Biochemist: Our target is a putative Se/S carrier protein-like domain-containing protein from Peptococcaceae: MVEQEFYVISFESTHYAIMTEKKLKEKFPVDMVPTPRCITASCGLSLKIHADLIQDVIRELKAANLDVKMFNLYVIKRTPQGDEARKIDWQ

The starting design is an antibody Fv: VH: EVKLQQSGAELVKPGASVKLSCTASGFTISEYFIHWVKQRPGQGLEWIGRIFLRGNLIKYDPKFQGKATITVDMYSNIAYLRLTSLTSEDTAVYYCGRSTYTISLDLWGAGTTVTVSS VL: DIELTQSPSSVPVTLGESVSISCRSSTSLLSLINLYALYWFLQRPGQSPQLLIYYASNRFSGVSDRFSGSGSGTDFTLRISRVEAGDFGVYYCLQVLELPLTFGSGTKLEIK

How does it sit?

Structural biologist: All structures and outcomes here are computed predictions, untested by experiment. Numbering is sequential along each chain, and residues without a VH or VL label are the target's.

VH surrounds Asp52: VH Arg50 forms a salt bridge, VH Ser99 and VH Ser104 offer hydrogen bonds, and VH Phe33 lies against it. CDR-H3 also covers the strand from Glu5 to Tyr7, while CDR-L1 meets hydrophobic Ile54, Ile58 and Ile88.

Biochemist: What does VH L57E + VH Y101F + VL I33Y do?

Structural biologist: It is predicted to bind far worse than the start, our reference. No reliable pose emerges. Charge replacing VH Leu57 beside Pro29 and Leu53 may hurt, as may a ring replacing VL Ile33 against Ile54 and Leu73.

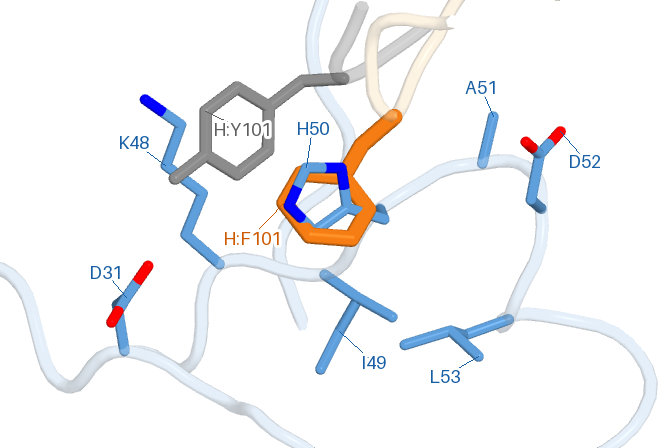
VH Y101F, overlaid on the earlier pose near Lys48 and His50, with the old side chain gray, the new orange and target residues blue. Dashes in these pictures mark polar contacts in a single prediction; some don't hold up in repeat predictions, and the text doesn't count them.

Biochemist: And VH R50Y + VH T102H + VL Y54K?

Structural biologist: The calculation strongly disfavors it, and its placement is uncertain. Tyrosine cannot keep the salt bridge to Asp52, and histidine may crowd the strand where VH Thr102 sits.

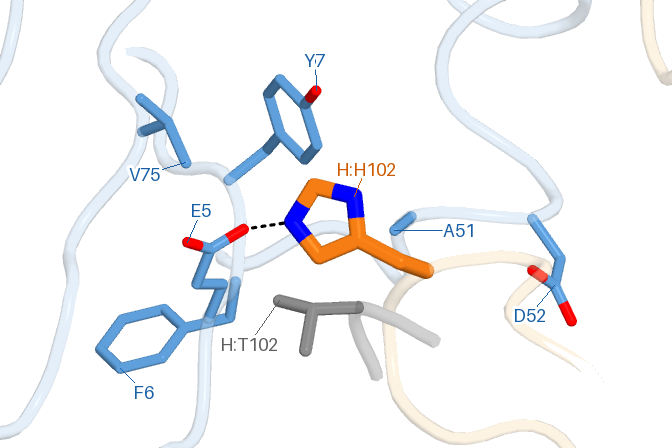
VH T102H beside Glu5, Phe6 and Tyr7.

Biochemist: What about VH Y101P + VH D106T?

Structural biologist: Predicted binding is about unchanged. Proline trades Lys48 and His50 for Glu3, keeping the Phe6 contact and the backbone hydrogen bond to Ala51, so the aromatic ring seems dispensable. VH position 106 makes no lasting contact.

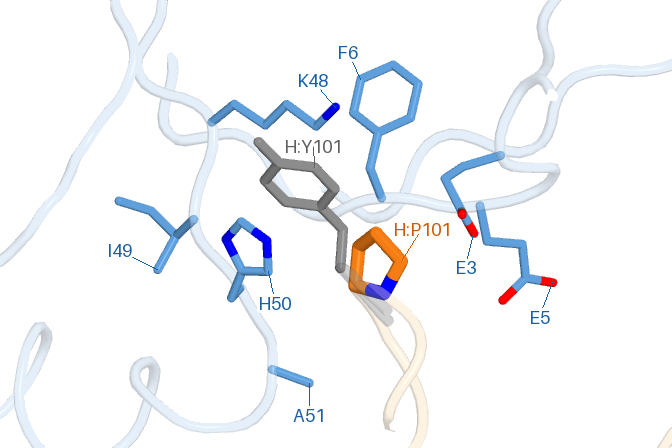
VH Y101P near Glu3, Phe6 and Ala51.

Biochemist: And VH F52L + VH D106T?

Structural biologist: The model puts it level with the reference, which stays. The smaller leucine still reaches His50 but lets go of Pro29.

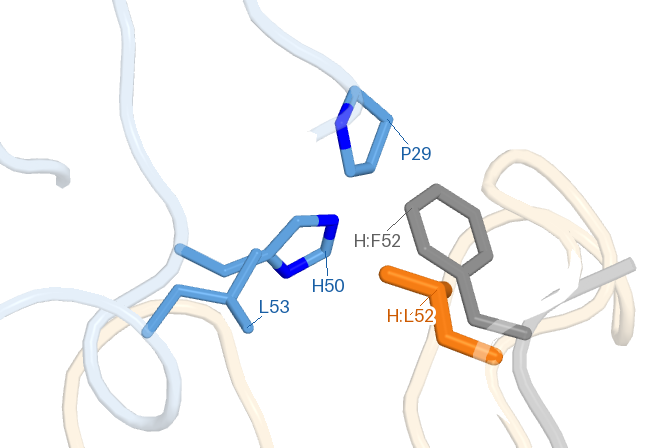
VH F52L with Pro29, His50 and Leu53.

Biochemist: How does VH R54Y + VH Y101R + VL Y55V fare?

Structural biologist: This mutant is predicted to bind worse. VH position 54 exchanges its Asp31 salt bridge for a hydrogen bond and Pro29 packing, while VH Arg101 brings positive charge near Lys48. Either electrostatic change could cost.

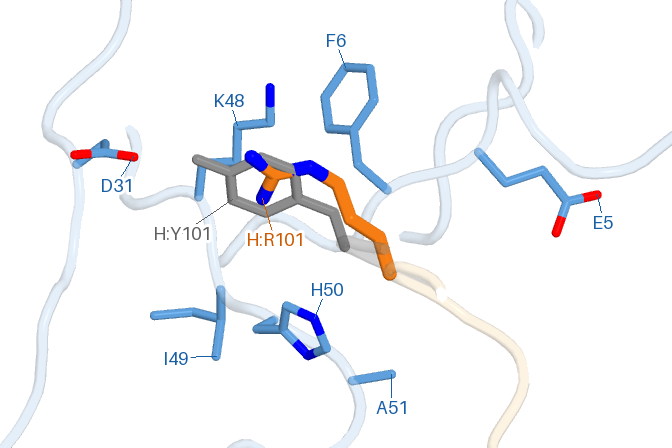
VH Y101R near Lys48 and His50.

Biochemist: What of VH F52L + VH T100S + VH Y101P?

Structural biologist: It is predicted to bind better and becomes the reference. VH Leu52 touches both Pro29 and His50, VH Pro101 rests on Glu3 and Phe6, and VH Arg54 gains Pro29. VH Ser100 gives up a marginal His50 contact. It might help the loop accommodate proline, but no mutant isolates it.

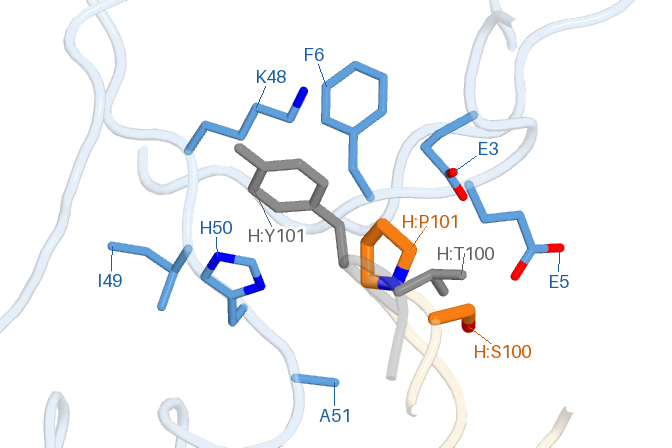
VH Y101P + VH T100S near Glu3, Phe6 and His50.

Biochemist: From there, VH R50Y + VH G55S + VH P101Y?

Structural biologist: Much less likely to bind, by the model. VH Tyr101 recovers Lys48 and His50, and VH Ser55 meets Pro29 as VH Arg54 leaves it. VH Tyr50 leans on Asp52 but cannot offset its charge, a plausible penalty.

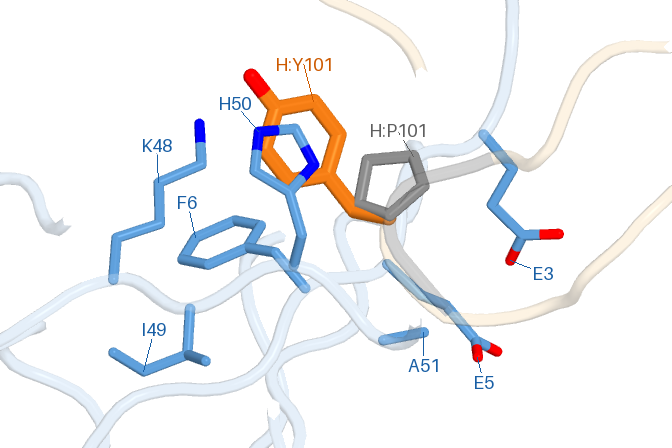
VH P101Y beside Phe6, Lys48 and His50.

Biochemist: And VH R54N + VH T102S + VL L32I?

Structural biologist: The calculation disfavors it. The Asp31 salt bridge disappears, and serine, lacking threonine's methyl, loses Phe6. VL Ile32 reaches Arg59 but drops the backbone hydrogen bond to Gln55. Any of these losses could contribute.

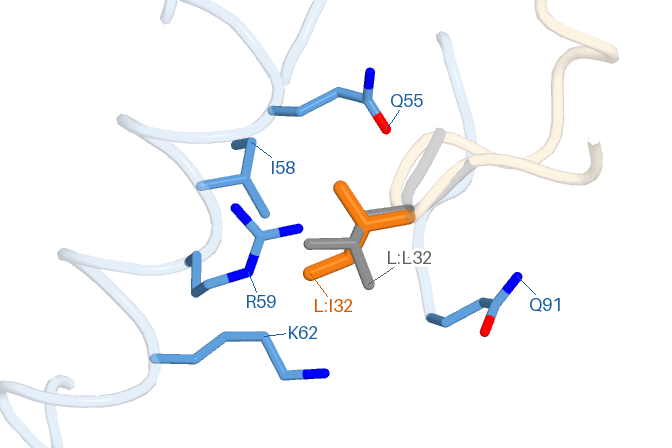
VL L32I near Gln55, Ile58 and Arg59.

Biochemist: What happens with VH Y32S + VH P101Y + VL L99V?

Structural biologist: Binding is predicted to be worse. VH Tyr101 adds a hydrogen bond to Asp31, but Glu3 loses both its hydrogen bond from VH Tyr32 and its proline contact. Loosening the target's N-terminal stretch may outweigh the gain.

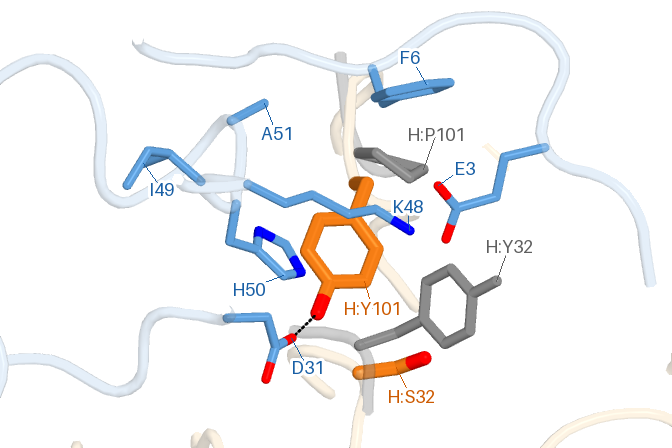
VH P101Y + VH Y32S with Glu3, Asp31 and His50.

Biochemist: And VH L53Q + VH D106T?

Structural biologist: This pair is favored by the calculation and carried forward as the reference. Neither position steadily touches the target, before or after. VH Arg50 now presses against Asp52 and hydrogen-bonds to its backbone, so the effect may be indirect.

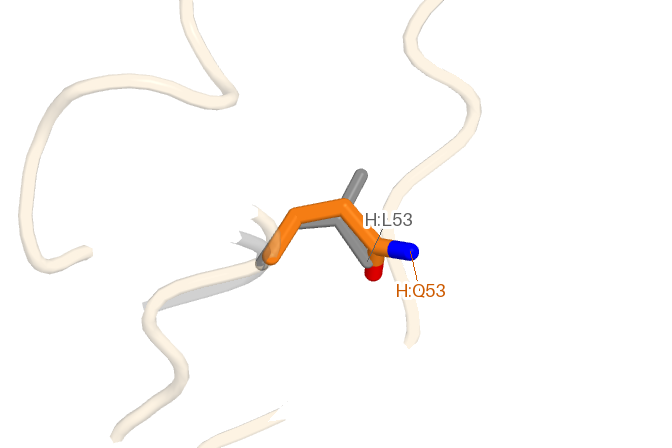
VH L53Q, with no target residue close enough to draw.

Biochemist: How about VH G55P + VL Y55I + VL L97Y?

Structural biologist: It is predicted to bind far worse. VL Tyr97 bonds to Gln55 through its own backbone and VH Pro55 contacts Pro29, but the Asp31 salt bridge breaks. Replacing flexible glycine with proline may distort CDR-H2.

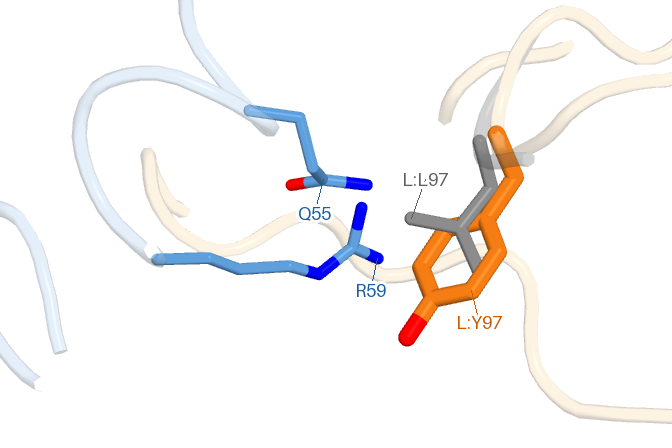
VL L97Y beside Gln55 and Arg59.

Biochemist: And VH F33N + VH L52V?

Structural biologist: Strongly disfavored by the calculation. Asparagine hydrogen-bonds to His50 and Asp52 but abandons Leu53, valine shifts from His50 to Leu53, and VH Arg50 loses its salt bridge. The new polar contacts apparently cannot replace what the larger hydrophobic side chains support.

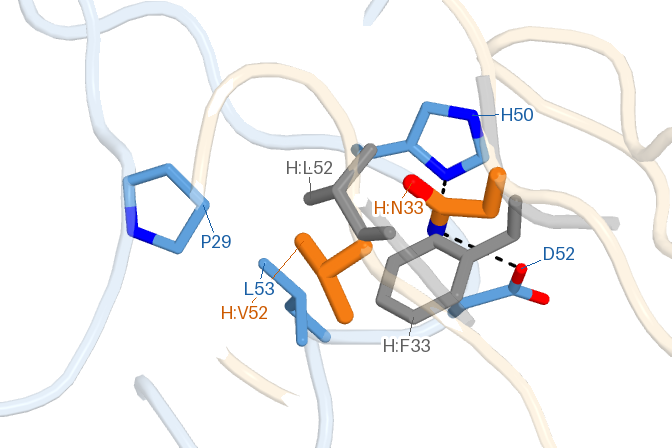
VH F33N + VH L52V with Pro29, His50, Asp52 and Leu53.

Biochemist: What does VL L32I + VL Y55L give?

Structural biologist: A mutant less likely to bind, by the model. Both positions keep their partners, so local contacts don't explain it. Farther away, VH contacts with Glu3, His50 and Asp52 thin out.

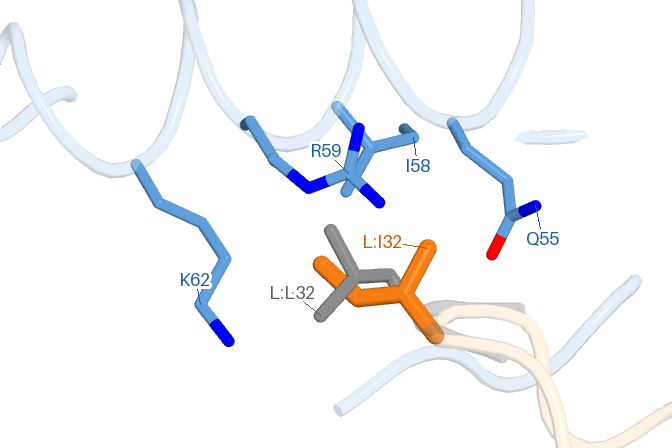
VL L32I alongside Gln55, Ile58 and Arg59.

Biochemist: And VH R54K + VH S104P?

Structural biologist: The prediction hardly moves, so the reference stays. Lysine preserves the Asp31 salt bridge, suggesting charge is what counts there. Proline replaces serine's hydrogen bond to Asp52 with packing against Ala51 and Asp52.

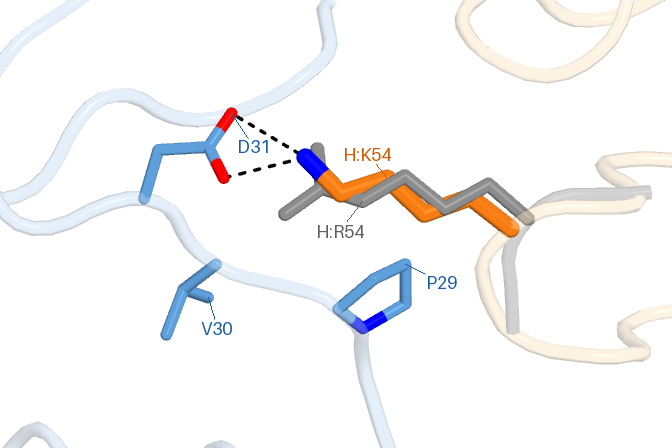
VH R54K near Pro29 and Asp31.

Biochemist: What about VH G26W + VL L97Q?

Structural biologist: It is predicted to bind better and becomes the reference. Where leucine only grazes Gln55, VL Gln97 hydrogen-bonds to it through backbone and side chain, as suits a polar partner. VL Ser31 also meets Gln55, though VL Asn34 releases Asp89. VH Trp26 has no stable contact, making glutamine the likelier contributor, but neither mutation appears alone.

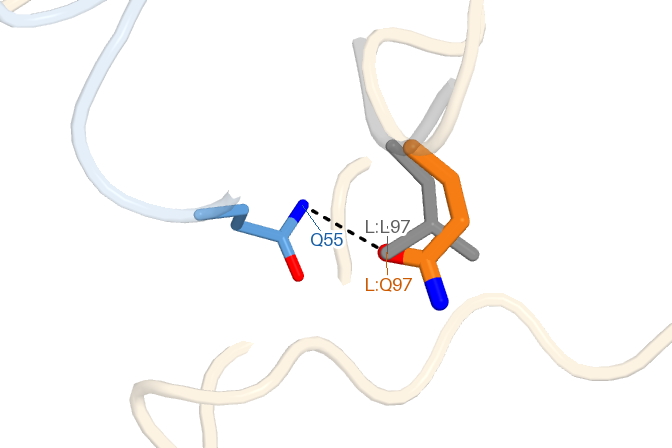
VL L97Q beside Gln55.

Biochemist: Which design is best overall?

Structural biologist: That one, predicted to bind far better than the start: VH: EVKLQQSGAELVKPGASVKLSCTASWFTISEYFIHWVKQRPGQGLEWIGRILQRGNLIKYDPKFQGKATITVDMYSNIAYLRLTSLTSEDTAVYYCGRSSPTISLTLWGAGTTVTVSS VL: DIELTQSPSSVPVTLGESVSISCRSSTSLLSLINLYALYWFLQRPGQSPQLLIYYASNRFSGVSDRFSGSGSGTDFTLRISRVEAGDFGVYYCLQVQELPLTFGSGTKLEIK

It carries VH G26W + VH F52L + VH L53Q + VH T100S + VH Y101P + VH D106T + VL L97Q, and its interface is modelled with confidence.

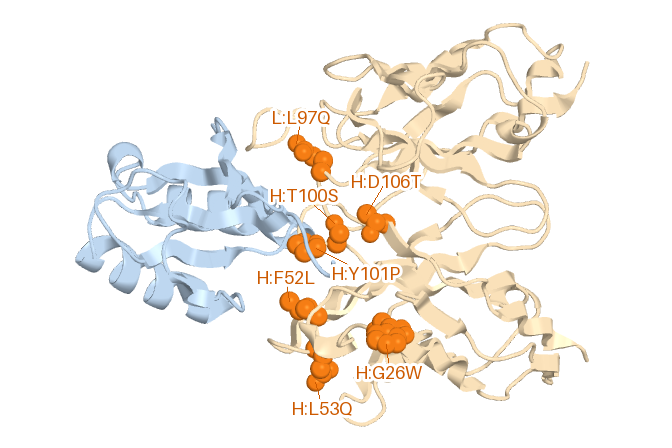
The final complex, with the target pale blue, the binder pale orange and mutated side chains as orange spheres.

Biochemist: So what does this target want?

Structural biologist: The predictions favor positive residues at VH 50 and VH 54, facing Asp52 and Asp31, with VH Ser99 and VH Ser104 bonding to Asp52. They favor hydrophobic cover for Pro29, His50 and Leu53 from VH Phe33, VH Leu52 and VH Leu57, while VH Tyr32, VH Pro101 and VH Thr102 hold the N-terminal stretch. VL Leu32 and VL Ile33 supply aliphatic packing around Ile58 and Ile54, and VL Gln97 gives Gln55 a polar partner.

Because mutations come in groups, the warnings are inferences: avoid removing those positive charges, adding one near Lys48, making the hydrophobic contacts polar, or putting proline at VH 55 or isoleucine at VL 32.